The target was a Late embryogenesis abundant protein LEA-2 subgroup domain-containing protein from the crab apple *Malus baccata*. The site posed a mixed chemical problem. Strands offered a greasy surface of valine, leucine, phenylalanine and cysteine, along with backbone groups that could pair with a strand from a partner. Beside them lay a cluster of positively charged arginine and lysine side chains, and a nearby loop exposed a lone phenylalanine ring. A binder had to bury nonpolar surface in one place and answer charge in another, without confusing the two. All structures and binding effects described here were computed with a model, not measured in the laboratory.

Target sequence: MDVQFGVKNTNFGHFKYGDGIVEFDYRGTKIGQTNVYEAHARALSTKKVDTSLYLSSNELKGNSQLASDISSGIILVTSTSRLEGKIHLIKVIEKRSAQLNCTMEIVLATQSVQNIVCK

Starting binder sequence: NRFLDLMKRMIDYQEKNGSKEDKELAKIFKPIYKQLKKDEEEEPDDKEPYKEFEKQLERNENDPDAVYQLMKKKLKEGLKSPPQMFMQPPN

Backbone model:
Amino acid sequence: MDVQFGVKNTNFGHFKYGDGIVEFDYRGTKIGQTNVYEAHARALSTKKVDTSLYLSSNELKGNSQLASDISSGIILVTSTSRLEGKIHLIKVIEKRSAQLNCTMEIVLATQSVQNIVCK
Amino acid sequence: NRFLDLMKRMIDYQEKNGSKEDKELAKIFKPIYKQLKKDEEEEPDDKEPYKEFEKQLERNENDPDAVYQLMKKKLKEGLKSPPQMFMQPPN
């Protein structure tokens, strides 16, 4: 299932970040993750990365609400991440982190995401 | 590139006409300008934050002091604010 994440950098310096992960949770249970590879978001720019979400059916089946969600055709998933990096502005380097906290709807029939809301 | 043009005009204006403090800050913006100009040549990141800020500057395009204050504010806010991460559907 395809999804995109972005790293929005509103600083005048480049944000260079290291390897990390995006974790996906279903009703409090971790159900999957995807890798974030080290990269940078240039000054005043957004770095966009296409990625794939793979859900573990074993982790899903452990929740008593699953039958209800399947019958509705939509699963609510929360994605979280914390990227550690540095802002490089001229000769000044400052440590910064970027955090992800989004809820999204997974449409089972099409295996697609919709209605993504991030805090 | 309208943003870079406005930035260059603001830097030149402050170097000639600014207070001692404003001239020193303009010297900080000059290498930032050079890096942003180089970045424009390399692409391919989404310039959404760049274009939003450009629109703010364009509203004040004939007032280099106003452009300067906006850029100074942006620099301070950027140093205080972390980068933001988000998710969206694929294109």
């Amino acid at each position: 299932m395809d999804v995109q994440f972005g790293v929005k950098n509103t600083n005048f310096g480049h944000f260079k970040y290291g390897d990390g992960i995006v974790e996906f949770d279903y009703r409090g249970t971790k159900i999957g993750q995807t890798n974030v590879y080290e990269a940078h978001a240039r000054a005043l720019s957004t770095k966009k990365v296409d990625t794939s979400l793979y859900l573990s059916s074993n982790e899903l089946k452990g929740n008593s609400q699953l039958a209800s969600d399947i019958s509705s055709g939509i699963i609510l998933v929360t994605s979280t991440s914390r990227l550690e990096g540095k802002i490089h502005l001229i000769k000044v380097i400052e440590k910064r982190s970027a955090q992800l906290n989004c809820t999204m709807e997974i449409v089972l029939a099409t295996q697609s995401v919709q209605n993504i809301v991030c805090k | 590139n309208r943003f870079l043009d406005l930035m260059k005009r603001m830097i030149d204006y402050q170097e000639k006409n600014g207070s001692k403090e404003d001239k020193e800050l303009a010297k900080i913006f000059k290498p930032i300008y050079k890096q942003l100009k180089k970045d424009e040549e390399e692409e391919p990141d989404d310039k959404e934050p760049y274009k939003e800020f450009e629109k703010q500057l364009e509203r004040n395009e004939n007032d280099p002091d106003a452009v300067y204050q906006l850029m100074k504010k942006k620099l301070k806010e950027g140093l205080k604010s972390p980068p933001q991460m988000f998710m969206q559907p694929p294109n």

The starting binder was a 91-residue helical protein with one short strand near its end. In the modelled complex, that strand, residues 84 to 88, paired with target residues Gly6, Lys8 and Gln4 through backbone hydrogen bonds. Helices 2 and 4 rested against target Phe12, and an acidic loop after helix 2 faced target Arg42 and Lys48. Each variant below was compared with the best design so far, called the template.

The first variant combined I32R, in helix 2, with M87Q, in the strand. The pair was expected to weaken the complex with the target, so the template stayed as it was. Binder Ile32 had touched target Phe12, Leu89 and Ile90; Arg32 kept only Phe12. Binder Met87 had sat among target Val3, Phe5, Phe24, Leu100 and Cys102, whereas Gln87 kept Phe5 and Cys102, reached Ile116 and hydrogen-bonded to Ser79. A likely reason is that charged and polar groups suited these nonpolar surroundings poorly, though the two effects could not be separated.

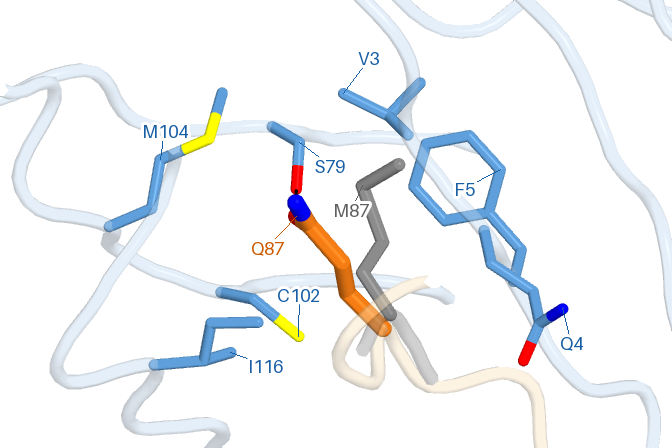
M87Q with target residues Val3, Phe5, Ser79, Cys102 and Ile116; the old side chain is gray, the new one orange and the target's residues blue. Only one of the repeated predictions is pictured each time, with dashes for its possible hydrogen bonds; only those that persist from model to model count as bonds in the text.

The next variant paired D46R, in the acidic loop, with E52D, in helix 3. It yielded a binder that, compared to the template, was predicted to grip the target just as firmly, and it was not carried forward. Binder Asp46 had made a salt bridge with target Lys48; Arg46 lost it and sat near target Arg42, a like charge. Glu52 had only brushed target Lys8, and Asp52 did not reach the target. Binder Glu40 and Glu43 formed new salt bridges with Arg42 while Glu42 lost its own, so the remaining acids may have offset the misplaced charge.

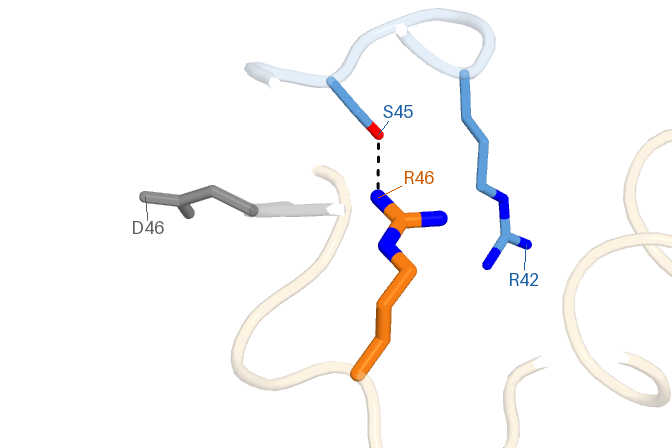
D46R beside target residues Arg42 and Ser45, with the old binder laid onto the new pose.

I32P, in helix 2, was then tried with P49A, at the start of helix 3. With both mutations made, the binder was predicted to bind the target worse, and the template was kept. Pro32 held on to target Phe12 but lost Leu89 and Ile90. Binder Pro49 had lain against target Lys8, Leu44 and Ser45; Ala49 made only faint contact with Lys8 and Thr46. Both new side chains were smaller, which probably left less nonpolar surface buried, but the pair does not show which loss mattered more.

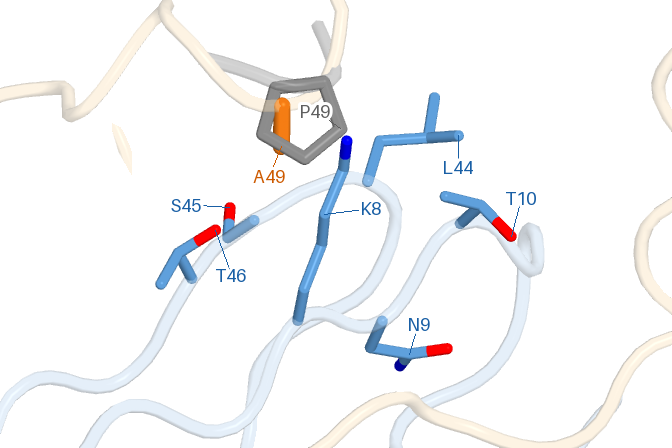
P49A near target residues Lys8, Leu44, Ser45 and Thr46.

Position 49 came up again in P49H, made together with E42S in the acidic loop. For this variant, the predicted binding affinity held steady, and the template did not change. Binder Glu42 had formed a salt bridge with target Arg42, while Ser42 made no lasting contact with the target. His49 gave up Pro49's contacts with Lys8 and Leu44 and only grazed Arg42 and Ser45. Binder Asp45 also lost its hydrogen bond to the backbone of Arg42. The contacts do not explain why so many losses carried no predicted cost.

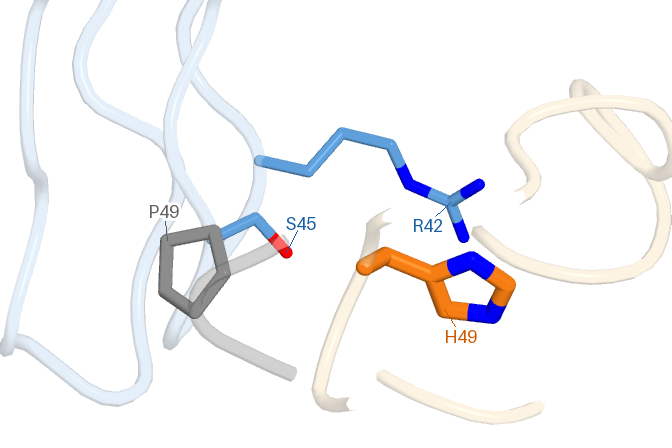
P49H near target residues Arg42 and Ser45, with the old binder laid onto the new pose.

Q88E changed a single residue at the end of the binder's strand. It was expected to leave the complex with the target unchanged, and it was not adopted. Gln88 had paired backbone to backbone with target Gln4 and made a further hydrogen bond to that residue. Glu88 kept the backbone pairing, lost the further bond and gained a salt bridge with target Lys48. The new attraction between opposite charges may have paid for the lost hydrogen bond.

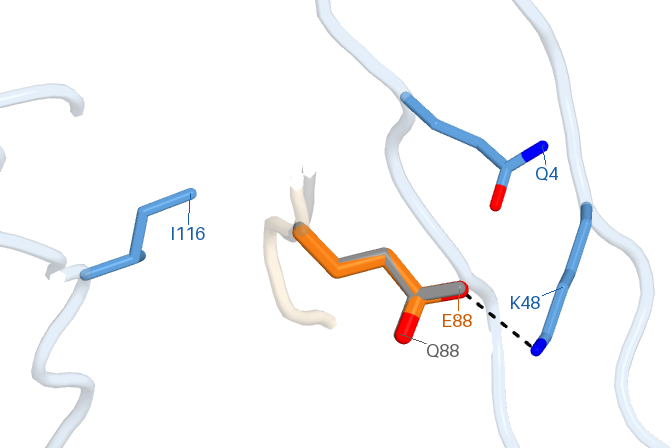
Q88E with target residues Gln4 and Lys48.

The following variant joined K76Y, in helix 4, to M87I, in the strand. It yielded a binder that, compared to the template, was predicted to grip the target more firmly, and both mutations entered the new template. Neither Lys76 nor Tyr76 made lasting contact with the target. Ile87 kept all of Met87's neighbors, target Val3, Phe5, Phe24, Leu100 and Cys102, and added Met104. A nonpolar side chain plausibly suited that greasy setting, but the pair was never split, so K76Y may have contributed in some way the contacts do not show.

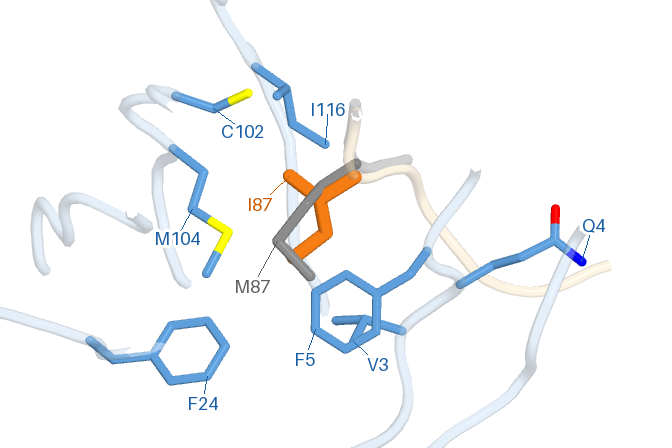
M87I with target residues Val3, Phe5, Phe24, Cys102 and Met104.

F86Y placed a hydroxyl group on a ring in the middle of the strand. With this mutation, the binder was predicted to bind the target equally well, and the template stood. Phe86 had paired through its backbone with target Gly6 and rested on Gly6 and Thr46. Tyr86 did exactly the same. The aromatic ring was retained, and the added polar group apparently neither helped nor hurt here.

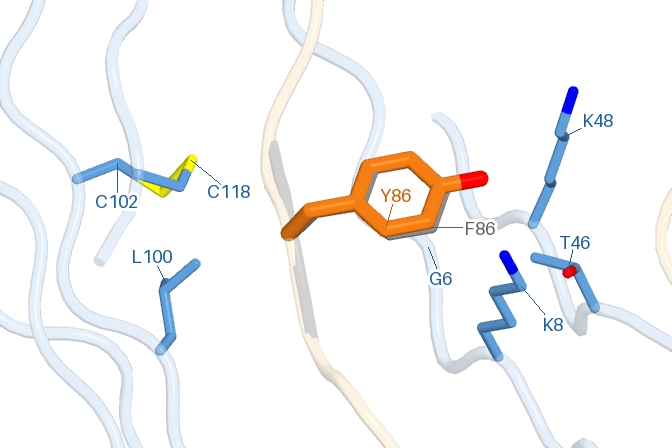
F86Y with target residues Gly6, Thr46 and Cys118.

P44D altered the acidic loop between helices 2 and 3. For this variant, the predicted binding affinity improved, and Asp44 joined the template. Pro44 had made no lasting contact with the target, whereas Asp44 formed salt bridges with target Arg42 and Lys47. Binder Asp39 also gained a salt bridge with Arg42, although Glu43 lost a backbone hydrogen bond to it. Because this mutation was made alone, the gain can be assigned to it, and the likely reason is a negative charge placed between two positive ones.

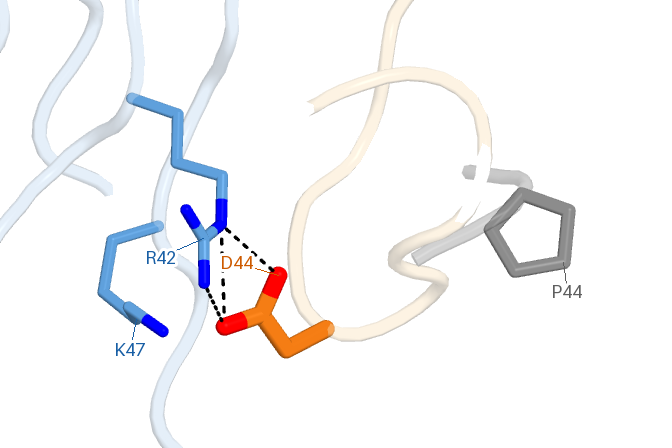
P44D with target residues Arg42 and Lys47, with the old binder laid onto the new pose.

L75N was made in helix 4, on the face turned toward the target's exposed ring. It was expected to weaken the complex with the target greatly, and the template was retained. Leu75 had lain against target Phe12, and Asn75 still did. Elsewhere, binder Ile32 lost target Leu89, while Lys74 gained a hydrogen bond to the backbone of Thr10. The contact list accounts for little of so large a drop; one inference is that a polar amide was a poor substitute for leucine against an aromatic ring.

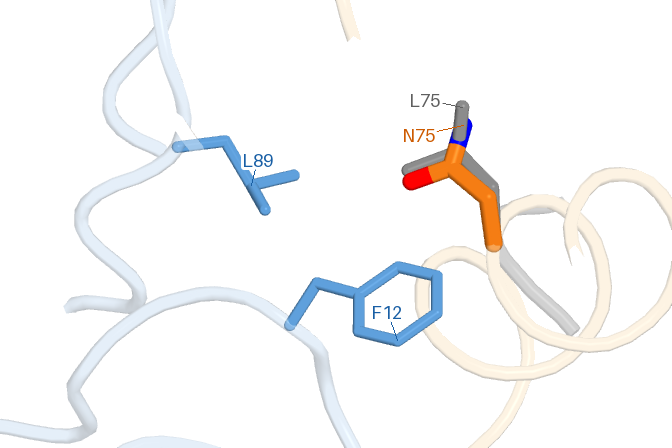
L75N with target residues Phe12 and Leu89.

I87L returned to the strand position that now held isoleucine. It yielded a binder that, compared to the template, was predicted to grip the target just as firmly, so Ile87 stayed. Leu87 kept target Val3, Phe5, Leu100 and Cys102 but lost Phe24 and Met104. Leucine and isoleucine are similar in size and equally nonpolar, which may be why the lost contacts cost nothing noticeable.

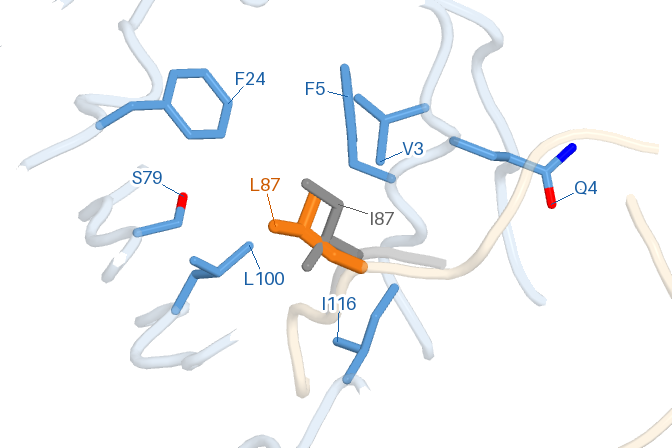
I87L with target residues Val3, Phe5, Phe24 and Leu100.

F29Y made in helix 2 the same exchange already seen at position 86. With it, the binder was predicted to bind the target far worse, and Phe29 was kept. Phe29 had rested on target Phe12; Tyr29 held no lasting contact with the target. Binder Met71 also came away from Phe12, and Glu48 lost its salt bridge with target Lys8. The added hydroxyl probably fitted badly beside a nonpolar ring, in contrast to Tyr86, which kept every contact.

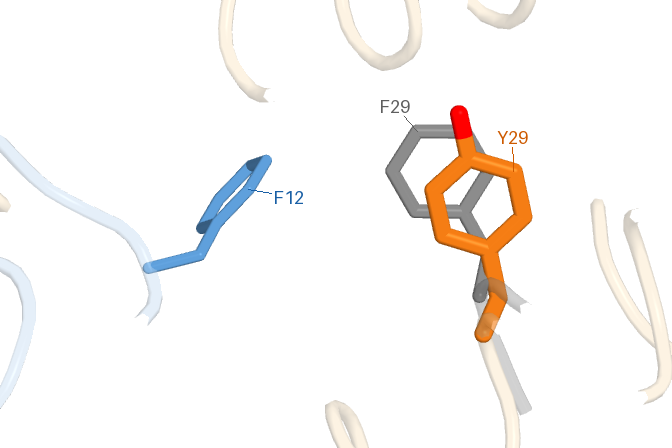
F29Y with target residue Phe12.

N91Q lengthened the binder's last side chain by one carbon. For this variant, the predicted binding affinity held steady, and the template was unchanged. Both Asn91 and Gln91 only skimmed target Gln4. Binder Glu48 again lost its salt bridge with Lys8, this time without a predicted penalty. The two side chains carry the same polar group, so a small difference at the edge of the interface was plausible.

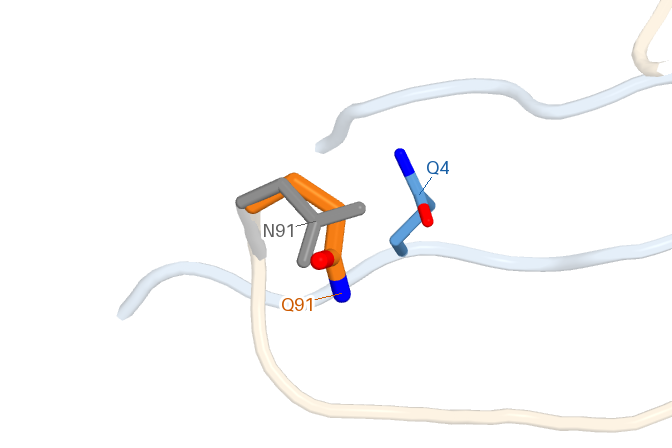
N91Q with target residue Gln4.

F53L, in helix 3, was combined with M85F, in the strand. The pair was expected to strengthen the complex with the target, and both mutations were carried forward. Phe53 had touched target Phe12; Leu53 touched Phe12 and Leu44. Met85 had lain among target Phe5, Ser81, Leu83, Ala98 and Leu100, and Phe85 kept all of these while adding Val7, Val22 and Gln99. The larger aromatic side chain probably buried more nonpolar surface, but the share owed to each mutation remained unknown.

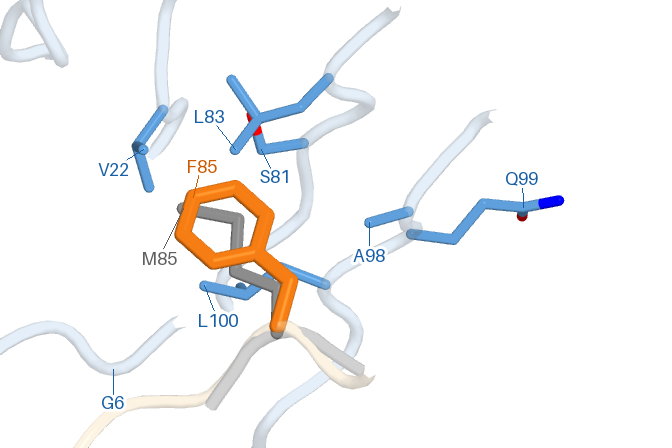
M85F with target residues Val22, Ser81, Leu83, Ala98, Gln99 and Leu100.

I87M restored the starting residue at position 87 in the improved background. It yielded a binder that, compared to the template, was predicted to grip the target just as firmly, and the template kept Ile87. Met87 lost target Leu100 and gained Met104, while holding Val3, Phe5, Phe24, Cys102 and Ile116. One nonpolar side chain had replaced another, which fits the even result.

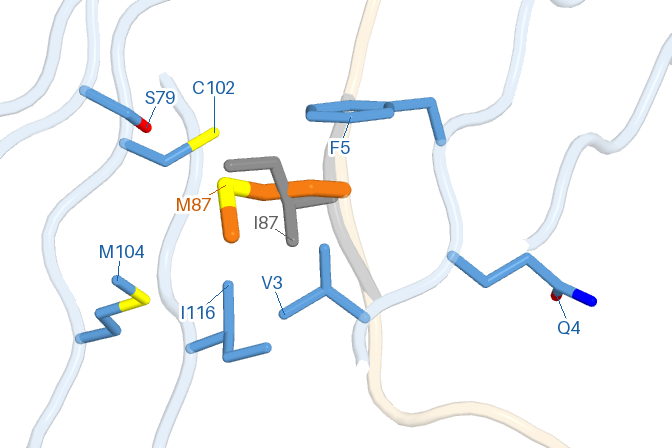
I87M with target residues Val3, Phe5, Cys102, Met104 and Ile116.

D39W, in helix 2, was made with E48H, in helix 3. With both in place, the binder was predicted to bind the target far worse, and neither was kept. Asp39 had hydrogen-bonded to target His14 and formed a salt bridge with Arg42; Trp39 instead lay against Gly13, His14 and Ala43. His48 lost Glu48's salt bridge with Lys8, and binder Asp44 lost both of its salt bridges. Removing two acids from a positively charged region probably hurt, though the pair leaves their shares unresolved.

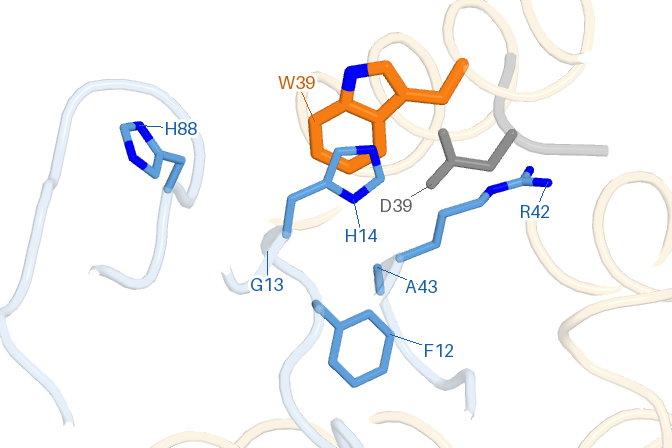
D39W with target residues Gly13, His14, Arg42 and Ala43.

G78F, in helix 4, was tested together with I87M. For this variant, the predicted binding affinity declined sharply, and the template remained. Phe78 kept Gly78's backbone hydrogen bond to target Asn11 and added contacts with Thr10, Phe12 and Leu44. Met87 kept all of Ile87's contacts and added Met104. Since I87M alone had made no difference in this same template, suspicion falls on G78F. The contacts do not show the harm, but a large ring replacing glycine may have been too bulky.

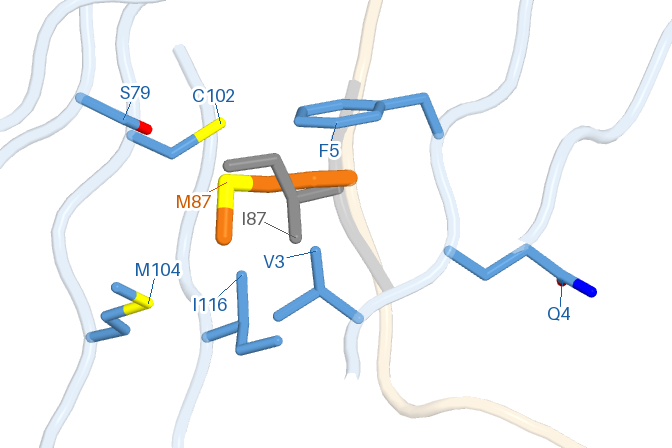
I87M, made alongside G78F, with target residues Val3, Phe5, Cys102, Met104 and Ile116.

F3M, in helix 1, was paired with F29E, in helix 2. The two were expected to weaken the complex with the target greatly, and the template was left alone. Phe3 had rested on target Leu44, which Met3 scarcely reached. Glu29 lost Phe29's contact with Phe12, and binder Glu48 lost its salt bridge with Lys8. A charged group was probably unsuited to the place beside Phe12, consistent with F29Y, but F3M was never tested alone.

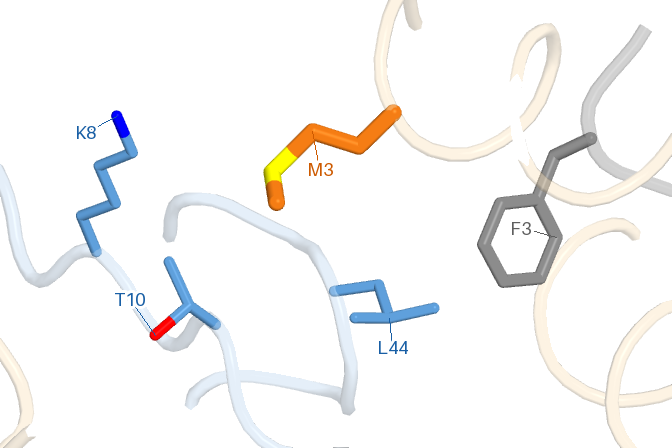
F3M with target residues Lys8 and Leu44, with the old binder laid onto the new pose.

The best design overall was therefore the template carrying K76Y, M87I, P44D, F53L and M85F, predicted to bind far more strongly than the starting binder.

Final binder sequence: NRFLDLMKRMIDYQEKNGSKEDKELAKIFKPIYKQLKKDEEEEDDDKEPYKELEKQLERNENDPDAVYQLMKKKLYEGLKSPPQFFIQPPN

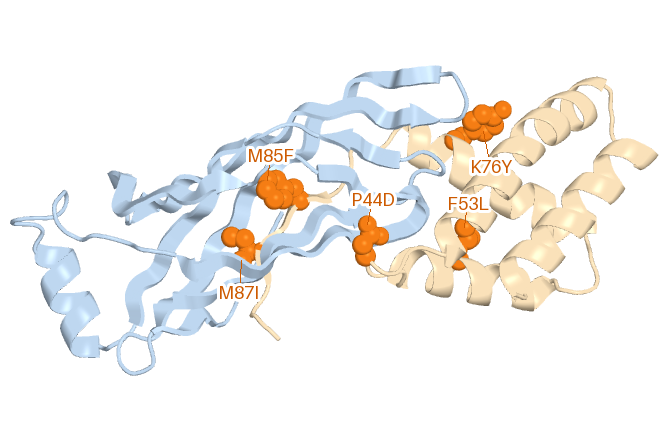
The whole final complex, with the target in pale blue, the binder in pale orange and the side chains that differ from the start as orange spheres.

Taken together, the predictions favor a binder that treats this target as three neighboring surfaces. Along the strand, positions 85 and 87 carry the nonpolar contacts. Position 87 accepted isoleucine, leucine or methionine, while glutamine appeared only in a weaker pair. Phenylalanine at 85 looks favorable, though it arrived with F53L. Backbone pairing at 84, 86 and 88 supports this strand, and F86Y and Q88E left the prediction unchanged.

Around target Phe12, the predictions favor phenylalanine at 29 and leucine at 75, and each single change to a polar side chain there was costly. Ile32 also belongs to this nonpolar group, but its two replacements were tested only in pairs. Position 78 seems best left as glycine.

Facing target Arg42, Lys47 and Lys48, the predictions favor acids, most clearly Asp44. Not every acid was indispensable, since pairs containing E42S or D46R held steady. Asp39 and Glu48 are sensible to keep, with the caution that they were replaced only together. Above all, the predictions advise against polar or charged groups beside Phe12, and against giving up several acids near the positive cluster at once.